Interviewer: The target is LYR motif-containing protein 2 from Tetranychidae: MAKETLSLSRFILRSQVMDLYRDFLRTISPIHDVKSKNELRQWIRQDFQLNKNIQDEEAIKMHLSRGRLALRELQISISMPSSSGFKRSVNNKDLPNAE

The starting minibinder is: SEEDRRKIERIEELIEEFREEAEDEDPDPEELKDILRKLARVYRDNPDARLFANYLRNVIEFDEEDFDDYVIDSILESLEDMHEYLKEILLNN

Co-folded model of the target and the binder:
Amino acid sequence: MAKETLSLSRFILRSQVMDLYRDFLRTISPIHDVKSKNELRQWIRQDFQLNKNIQDEEAIKMHLSRGRLALRELQISISMPSSSGFKRSVNNKDLPNAE
Amino acid sequence: SEEDRRKIERIEELIEEFREEAEDEDPDPEELKDILRKLARVYRDNPDARLFANYLRNVIEFDEEDFDDYVIDSILESLEDMHEYLKEILLNN
């Protein structure tokens, strides 16, 4: 069992953020319209870069929890017949933690 | 132990190789991933560091178009934390 230290705690949280980021990118991967997919990729990247500067562990954990909920909503939106709801949701939720 | 020191030194060398390529004007994602594969092999052989090897295998799976400067910078920060942690555990004996 690994000894808990500050470096281990930072690694674990950063690893979880990276996993979530990858999951977002995998979720938008099937989008056929390249322009729409690239716009979503840019929004996802910008939101994660903004949250990268948050150093408080509890704040990072809250953002991860909200980000996971946002991911589930994105997955549902992409499976829906109407894409207008998906686009509106993305525009209103510029940051993953806004969810 | 001398084996532990060699392992730590090997990791230092690989992190520096990663940093040098990452700081290039046009980093090559496949060269970066090759370095990560070497790092994963070093960490896999240590029971206390298997979570690190798992992390490295996961980040290698990013598609090339998604292996951007955000991902590269984040990996480098993680590499430094992983290295610091392993030094604390192995050299504190």

Designer: Every structure and binding outcome here comes from computation rather than measurement.

Interviewer: Would the binder be expected to hold the target less well with glutamate in place of Tyr55 and leucine in place of Glu61?

Designer: No, about as well by prediction, so the starting design remains the current lead. On binder helix 3, Tyr55 touches target Phe11 and Ser15, while glutamate keeps only Ser15. Leu61 settles against target Arg22, which Glu61 only grazes, perhaps compensating.

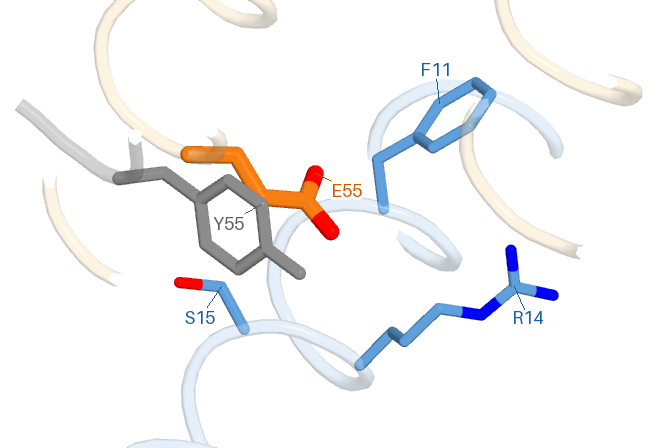
Glutamate in place of Tyr55 near target Phe11 and Ser15, with the old side chain gray, the new orange and target residues blue. These views use one predicted model apiece and draw its polar contacts as dashes; a bond that most other predictions lack is treated as absent in the text.

Interviewer: Before I order tryptophan in place of Asp69, aspartate in place of Glu77, arginine in place of Ser78 and lysine in place of Asp81, do they hurt predicted binding?

Designer: Yes, predicted binding suffers badly. Binder helix 4 loses salt bridges from Glu77 to target Arg14 and Lys52, and from Asp81 to target Arg10 and Arg14. Adding positive charge beside this basic patch probably makes matters worse.

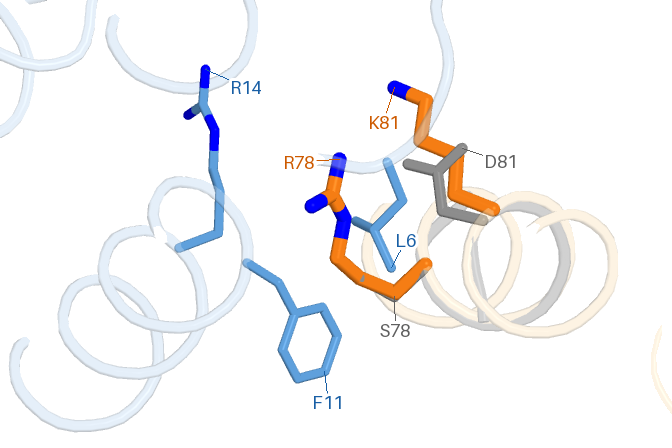
Lysine in place of Asp81 and arginine in place of Ser78 near target Phe11 and Arg14, with the old binder laid onto the new pose.

Interviewer: Should modelled binding worsen with phenylalanine in place of both Leu51 and Val71, glutamate in place of Asp69 and tyrosine in place of Ser78?

Designer: Yes, it is predicted to be worse. The binder's Phe51 adds target Ile12 and Tyr78 hydrogen-bonds to the backbone of target Phe11. However, position 71 loses target Tyr21 and binder Tyr55 loses Phe11, so the extra bulk may disturb existing packing.

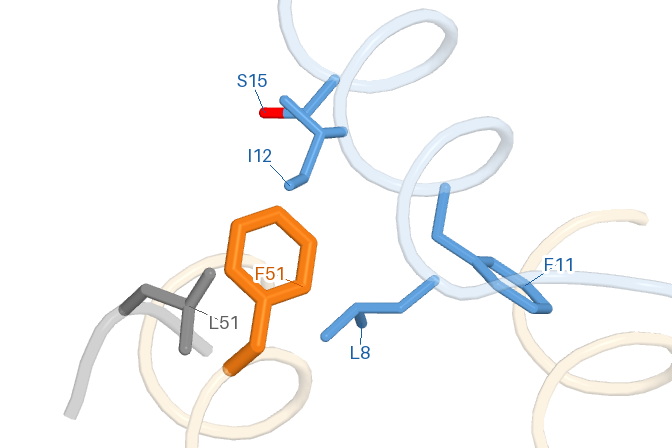
Phenylalanine in place of Leu51 near target Leu8, Phe11 and Ile12.

Interviewer: Is predicted binding tighter with valine in place of Glu65, asparagine in place of Asp69, glutamine in place of Glu77 and tyrosine in place of Asp81?

Designer: No, the model has it about as tight, and the lead stands. The binder gives up salt bridges from loop residue Glu65 to target Arg41, and from Glu77 and Asp81. Tyr81 may make up for them by lying against target Leu6, Ser7 and Phe11 and hydrogen-bonding to the backbone there.

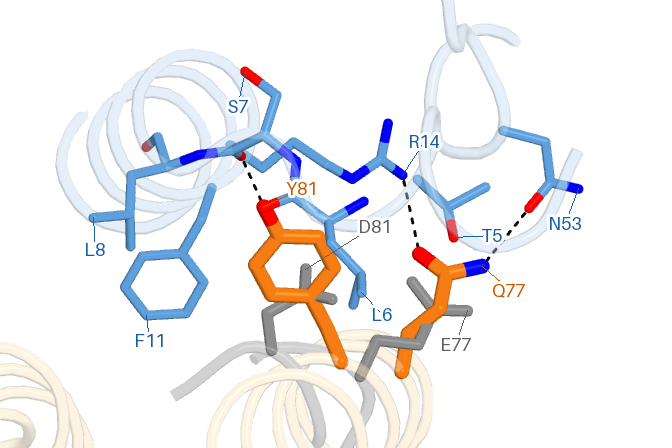
Tyrosine in place of Asp81 and glutamine in place of Glu77 near target Ser7, Phe11 and Arg14.

Interviewer: Estimate the effect of tryptophan in place of Glu61 and aspartate in place of Tyr70.

Designer: They likely maintain predicted binding and aren't kept. On binder helix 4, Tyr70 rests against target Tyr21, Phe48, Gln49 and Lys52. Aspartate loses Tyr21 but forms salt bridges to target Arg45 and Lys52, apparently a fair trade. Binder Trp61 leans on target Arg22.

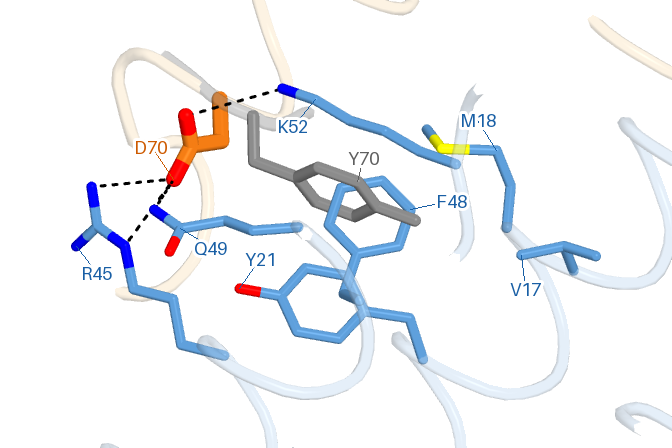
Aspartate in place of Tyr70 near target Arg45, Gln49 and Lys52.

Interviewer: Would it be predicted to bind less well with glutamine in place of Tyr55, alanine in place of Phe62, tyrosine in place of Ser74 and aspartate in place of Glu77?

Designer: Yes, far less well in the prediction, and the pose shifts. The binder's loop residue Phe62 covers target Met18, Tyr21, Arg22 and Leu25, which alanine is too small to do. Gln55 also loses target Phe11 and Asp77 makes no salt bridges, so the blame may be shared.

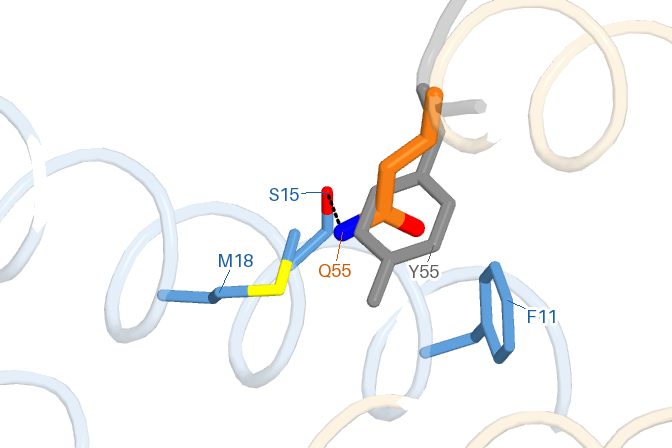
Glutamine in place of Tyr55 near target Phe11, Ser15 and Met18.

Interviewer: Before I order asparagine in place of Asp48 and valine in place of Glu77, do they hurt?

Designer: No, they're predicted to be essentially neutral, leaving the lead unchanged. Binder loop position 48 makes no steady contact either way. Val77 still packs against target Arg14, suggesting that Glu77's salt bridges are dispensable.

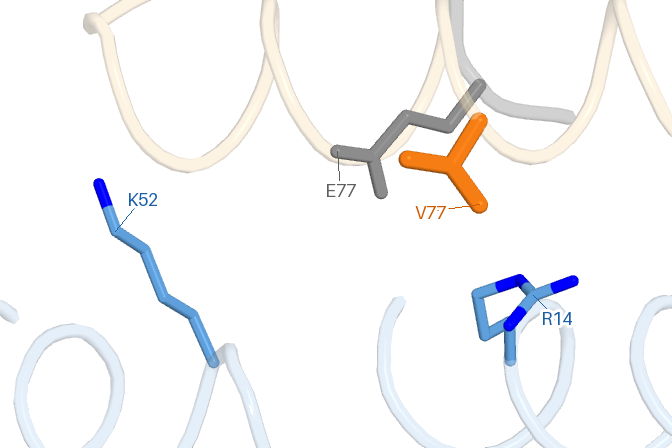
Valine in place of Glu77 near target Arg14 and Lys52.

Interviewer: For deciding what to keep, should valine in place of Tyr55 and alanine in place of Glu65 weaken computed binding?

Designer: Yes, weaker binding is expected. The binder's Val55 retains target Phe11 and Ser15, but Ala65 trades the salt bridge to target Arg41 for a backbone hydrogen bond. Binder Phe62 also slips off target Tyr21 and Leu25, which may matter more, since that bridge is lost harmlessly in an earlier step.

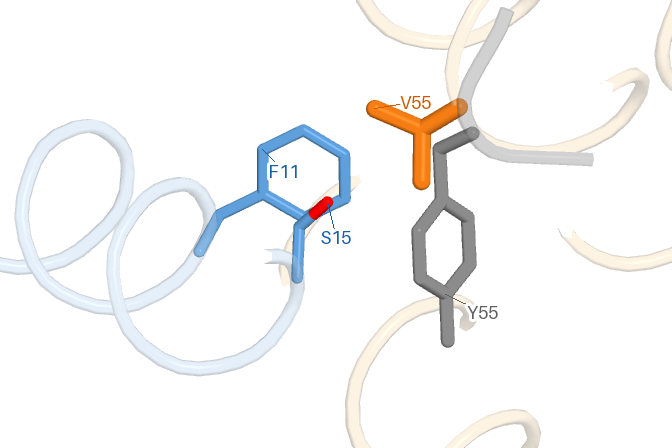
Valine in place of Tyr55 near target Phe11 and Ser15.

Interviewer: Is it expected to bind more tightly with tryptophan in place of Asp68 and glutamine in place of Asp81?

Designer: No, far less tightly by prediction, with no reliable pose to inspect. The binder loses the acid in its loop that pairs with target Arg45, and the one on helix 4 that pairs with target Arg10 and Arg14. Losing both may leave it poorly anchored.

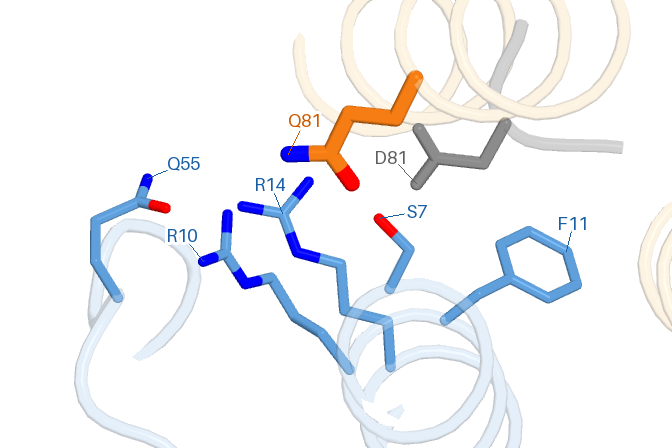
Glutamine in place of Asp81 near target Arg10 and Arg14.

Interviewer: What is your estimate for glutamine in place of Phe62 and valine in place of Tyr70?

Designer: They likely impair modelled binding. The binder's Gln62 keeps only target Arg22, and Val70 loses target Phe48 and Lys52. Binder Asp66 also lets go of target Leu25 and Arg41, so removing these two rings seems to loosen the loop region.

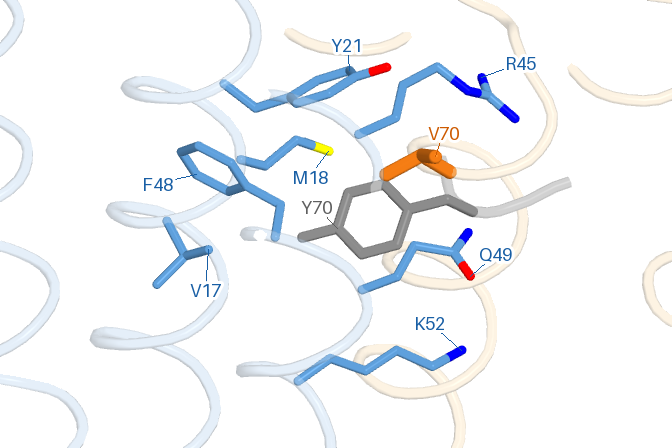
Valine in place of Tyr70 near target Tyr21, Arg45 and Gln49.

Interviewer: Would a variant with aspartate in place of Tyr70 and phenylalanine in place of Tyr85 be expected to bind less well?

Designer: No, about as well in the model, so the lead stays. The binder's Asp70 again pairs with target Lys52, which binder Glu77 relinquishes. Further along helix 4, Phe85 keeps target Leu8 and loses target Lys3 at no apparent cost.

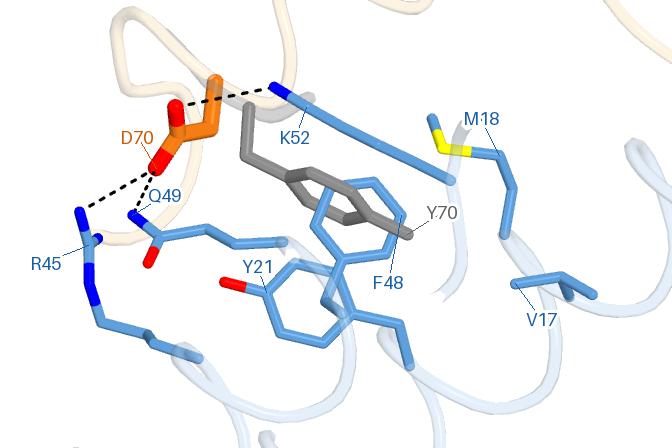
Aspartate in place of Tyr70 near target Phe48, Gln49 and Lys52.

Interviewer: Before ordering leucine in place of Asp68, asparagine in place of Ser78, glutamate in place of Asp81 and phenylalanine in place of Met82, should I expect harm?

Designer: Yes, predicted binding drops sharply, and no dependable pose emerges. Leucine cannot form the binder's salt bridge to target Arg45, and the swaps at 78 and 82 enlarge side chains facing target Phe11. Their separate effects are unknown.

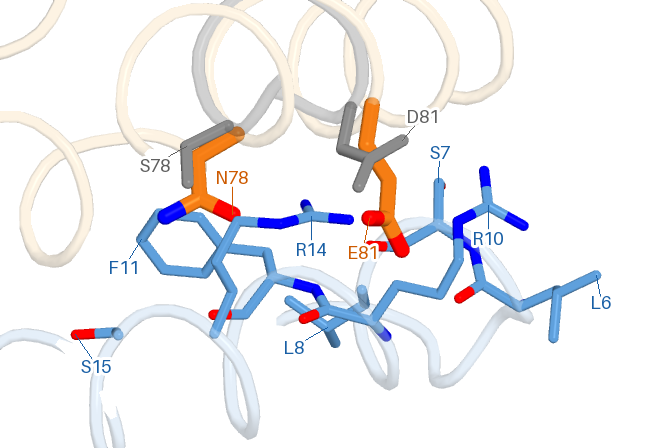
Glutamate in place of Asp81 and asparagine in place of Ser78 near target Phe11 and Arg14, with the variant laid onto the earlier pose.

Interviewer: Should glutamate in place of Asn58 and leucine in place of Glu77 make computed binding worse?

Designer: No, it is predicted to be better, and this becomes the current lead. The binder's Leu77 packs against target Arg14 and Lys52, whose long carbon stems can suit a hydrophobic neighbor. On helix 3, Glu58 turns a glancing contact with target Arg22 into a backbone hydrogen bond, despite nearing the like charge of target Asp19. Either swap could be responsible.

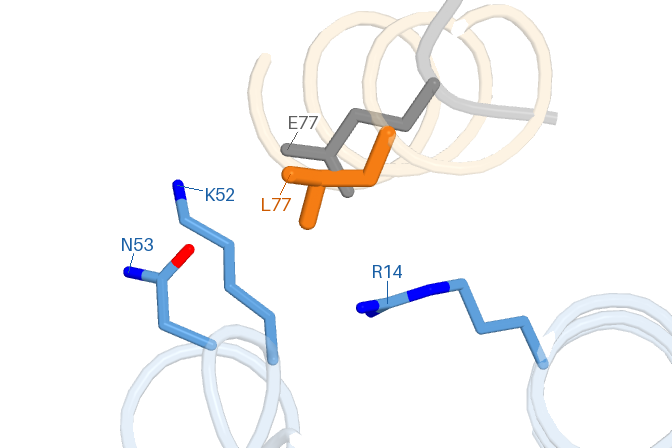
Leucine in place of Glu77 near target Arg14 and Lys52.

Interviewer: Is predicted binding tighter with alanine in place of Leu51, serine in place of Asp66, and leucine in place of both Val59 and Asp81?

Designer: No, it is modelled as less tight. The binder's Ala51 no longer reaches target Phe11, and Ser66 loses the salt bridge to target Arg41. Leu81 packs against target Arg10, Phe11 and Arg14, but cannot pair with either charge.

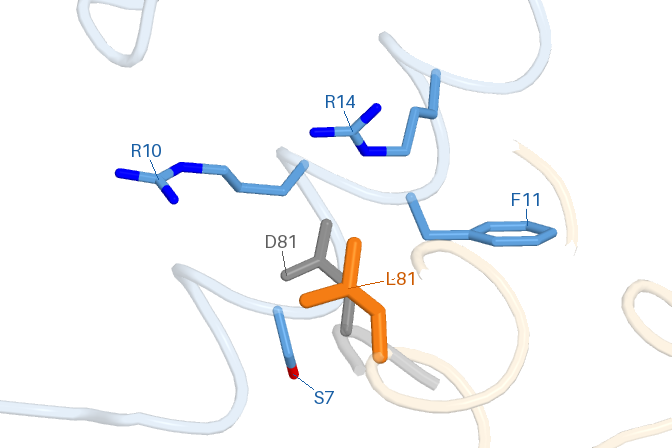
Leucine in place of Asp81 near target Arg10, Phe11 and Arg14.

Interviewer: Estimate the effect of tyrosine in place of Val71 and glutamine in place of Ser74.

Designer: They likely improve predicted binding, and both join the lead. On binder helix 4, Tyr71 keeps valine's contacts with target Met18 and Tyr21 and adds a hydrogen bond to target Arg22. Gln74 lies against target Arg14 and Met18, where serine makes little contact, and binder Ser78 gains a hydrogen bond to Arg14. The longer side chains seem to fill spare room.

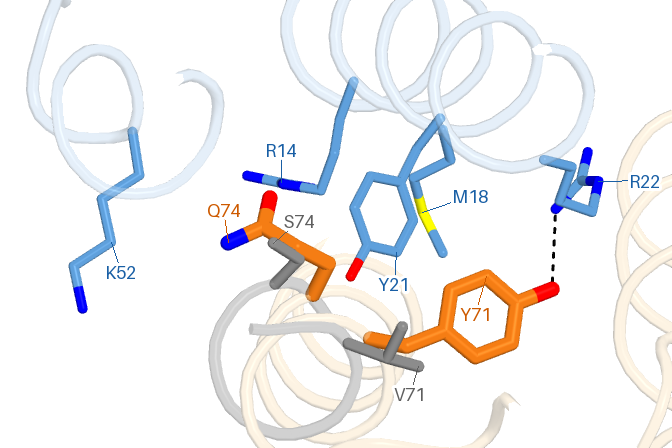
Tyrosine in place of Val71 and glutamine in place of Ser74 near target Arg14, Met18 and Arg22.

Interviewer: Would a variant with valine in place of Phe52 and threonine in place of Tyr55 be predicted to bind less well?

Designer: Yes, much less well, the prediction says. Both smaller side chains on binder helix 3 still touch target Phe11, but Val52 loses target Leu8 and Thr55 loses target Ser15 and Met18. Binder Asp68 also loses target Arg45, suggesting that the disruption spreads.

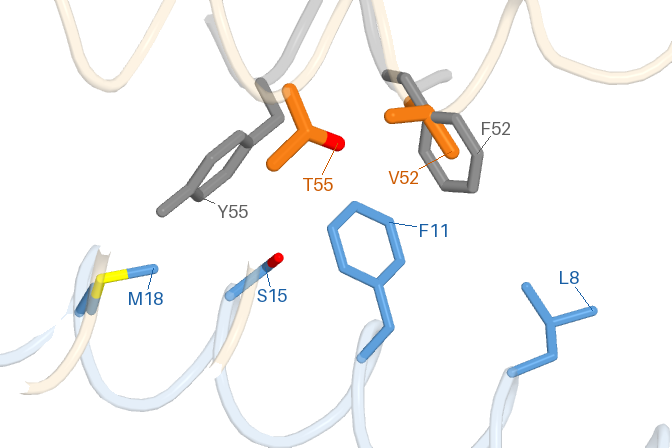
Threonine in place of Tyr55 and valine in place of Phe52 near target Leu8, Phe11 and Met18.

Interviewer: Before I order phenylalanine in place of Tyr55, glutamate in place of Asp73, threonine in place of Ile75 and valine in place of Ile89, do they hurt?

Designer: No, they're predicted to help, and all four enter the lead. The binder's Phe55 keeps a ring against target Phe11 and Met18. On helix 4, Glu73 forms a salt bridge to target Lys52 that the shorter aspartate lacks, a plausible contributor. Positions 75 and 89 make little or no contact, before or after.

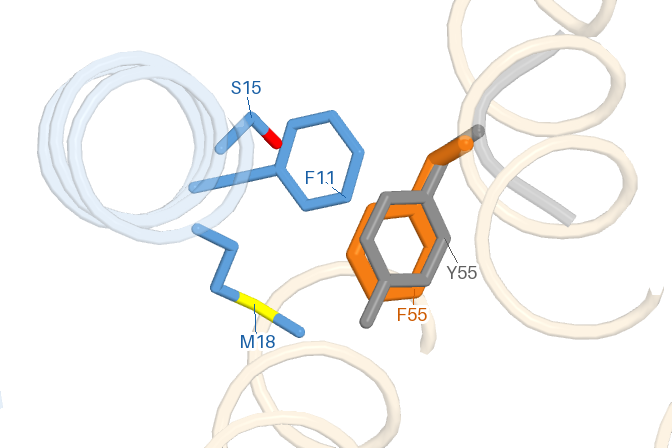
Phenylalanine in place of Tyr55 near target Phe11 and Met18.

Interviewer: Is a variant with tyrosine in place of Asp68 and phenylalanine in place of Ser78 expected to bind worse than the current lead?

Designer: Yes, far worse by prediction. The binder's Tyr68 hydrogen-bonds to target Arg45 but loses aspartate's salt bridge and its contact with target Tyr21. Phe78 cannot make serine's hydrogen bond to target Arg14, and binder Gln74 and Leu77 lose contacts with that arginine too.

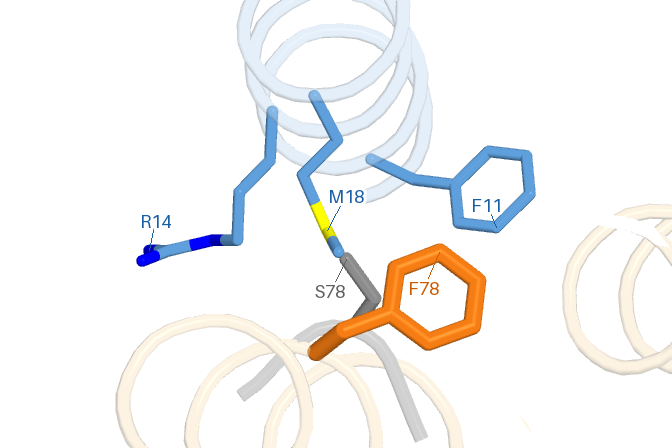
Phenylalanine in place of Ser78 near target Phe11 and Arg14.

Interviewer: Is modelled binding tighter with aspartate in place of Glu65, histidine in place of Glu73, asparagine in place of Met82 and arginine in place of Glu84?

Designer: No, it is expected to be less tight. The binder loses salt bridges from 65 to target Arg41, from 73 to target Lys52 and from 84 to target Arg10. Arg84 probably repels Arg10, while Asn82 puts a polar group against target Phe11.

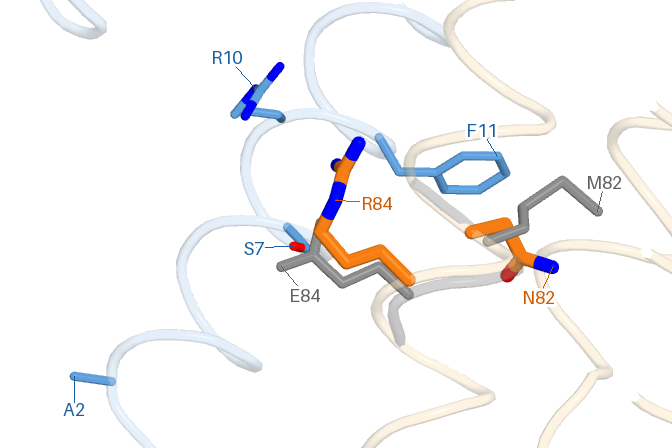
Arginine in place of Glu84 and asparagine in place of Met82 near target Arg10 and Phe11.

Interviewer: Which design comes out best overall?

Designer: The current lead, predicted to bind far better than the start. It carries the swaps to Phe55, Glu58, Tyr71, Glu73, Gln74, Thr75, Leu77 and Val89: SEEDRRKIERIEELIEEFREEAEDEDPDPEELKDILRKLARVYRDNPDARLFANFLREVIEFDEEDFDDYYIEQTLLSLEDMHEYLKEVLLNN

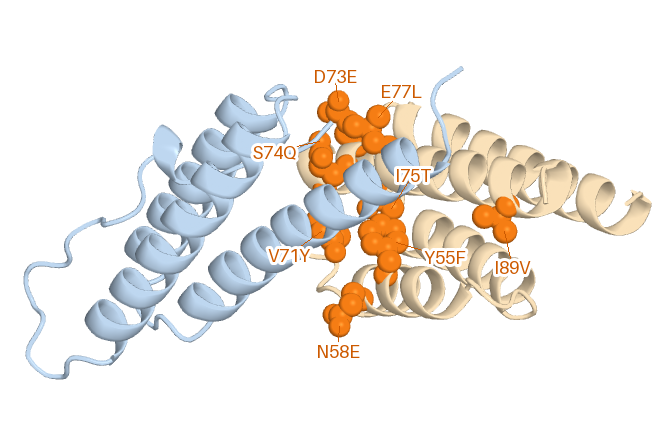
The final complex, with the target pale blue, the binder pale orange and side chains differing from the start as orange spheres.

Interviewer: What does this target want from a binder?

Designer: The predictions favor hydrophobic packing bordered by acids, though swaps made in groups leave individual roles uncertain. Binder Leu51, Phe52, Phe55 and Met82 surround target Phe11, while rings at binder 62 and 71 cover the stretch from target Met18 to Leu25. Binder position 70 accepts tyrosine or aspartate, and Gln74, Leu77 and a small Ser78 suit target Arg14.

Binder acids meet the target's positive charges: Glu65 and Asp66 at Arg41, Asp68 at Arg45, Glu73 at Lys52, and Asp81 and Glu84 at Arg10. Some can be spared, as one variant with Val65 and Tyr81 suggests, but every variant replacing Asp68 fares far worse. The predictions argue against shrinking Phe52 or Phe62, enlarging Ser78, or placing positive charge opposite target Arg10 and Arg14.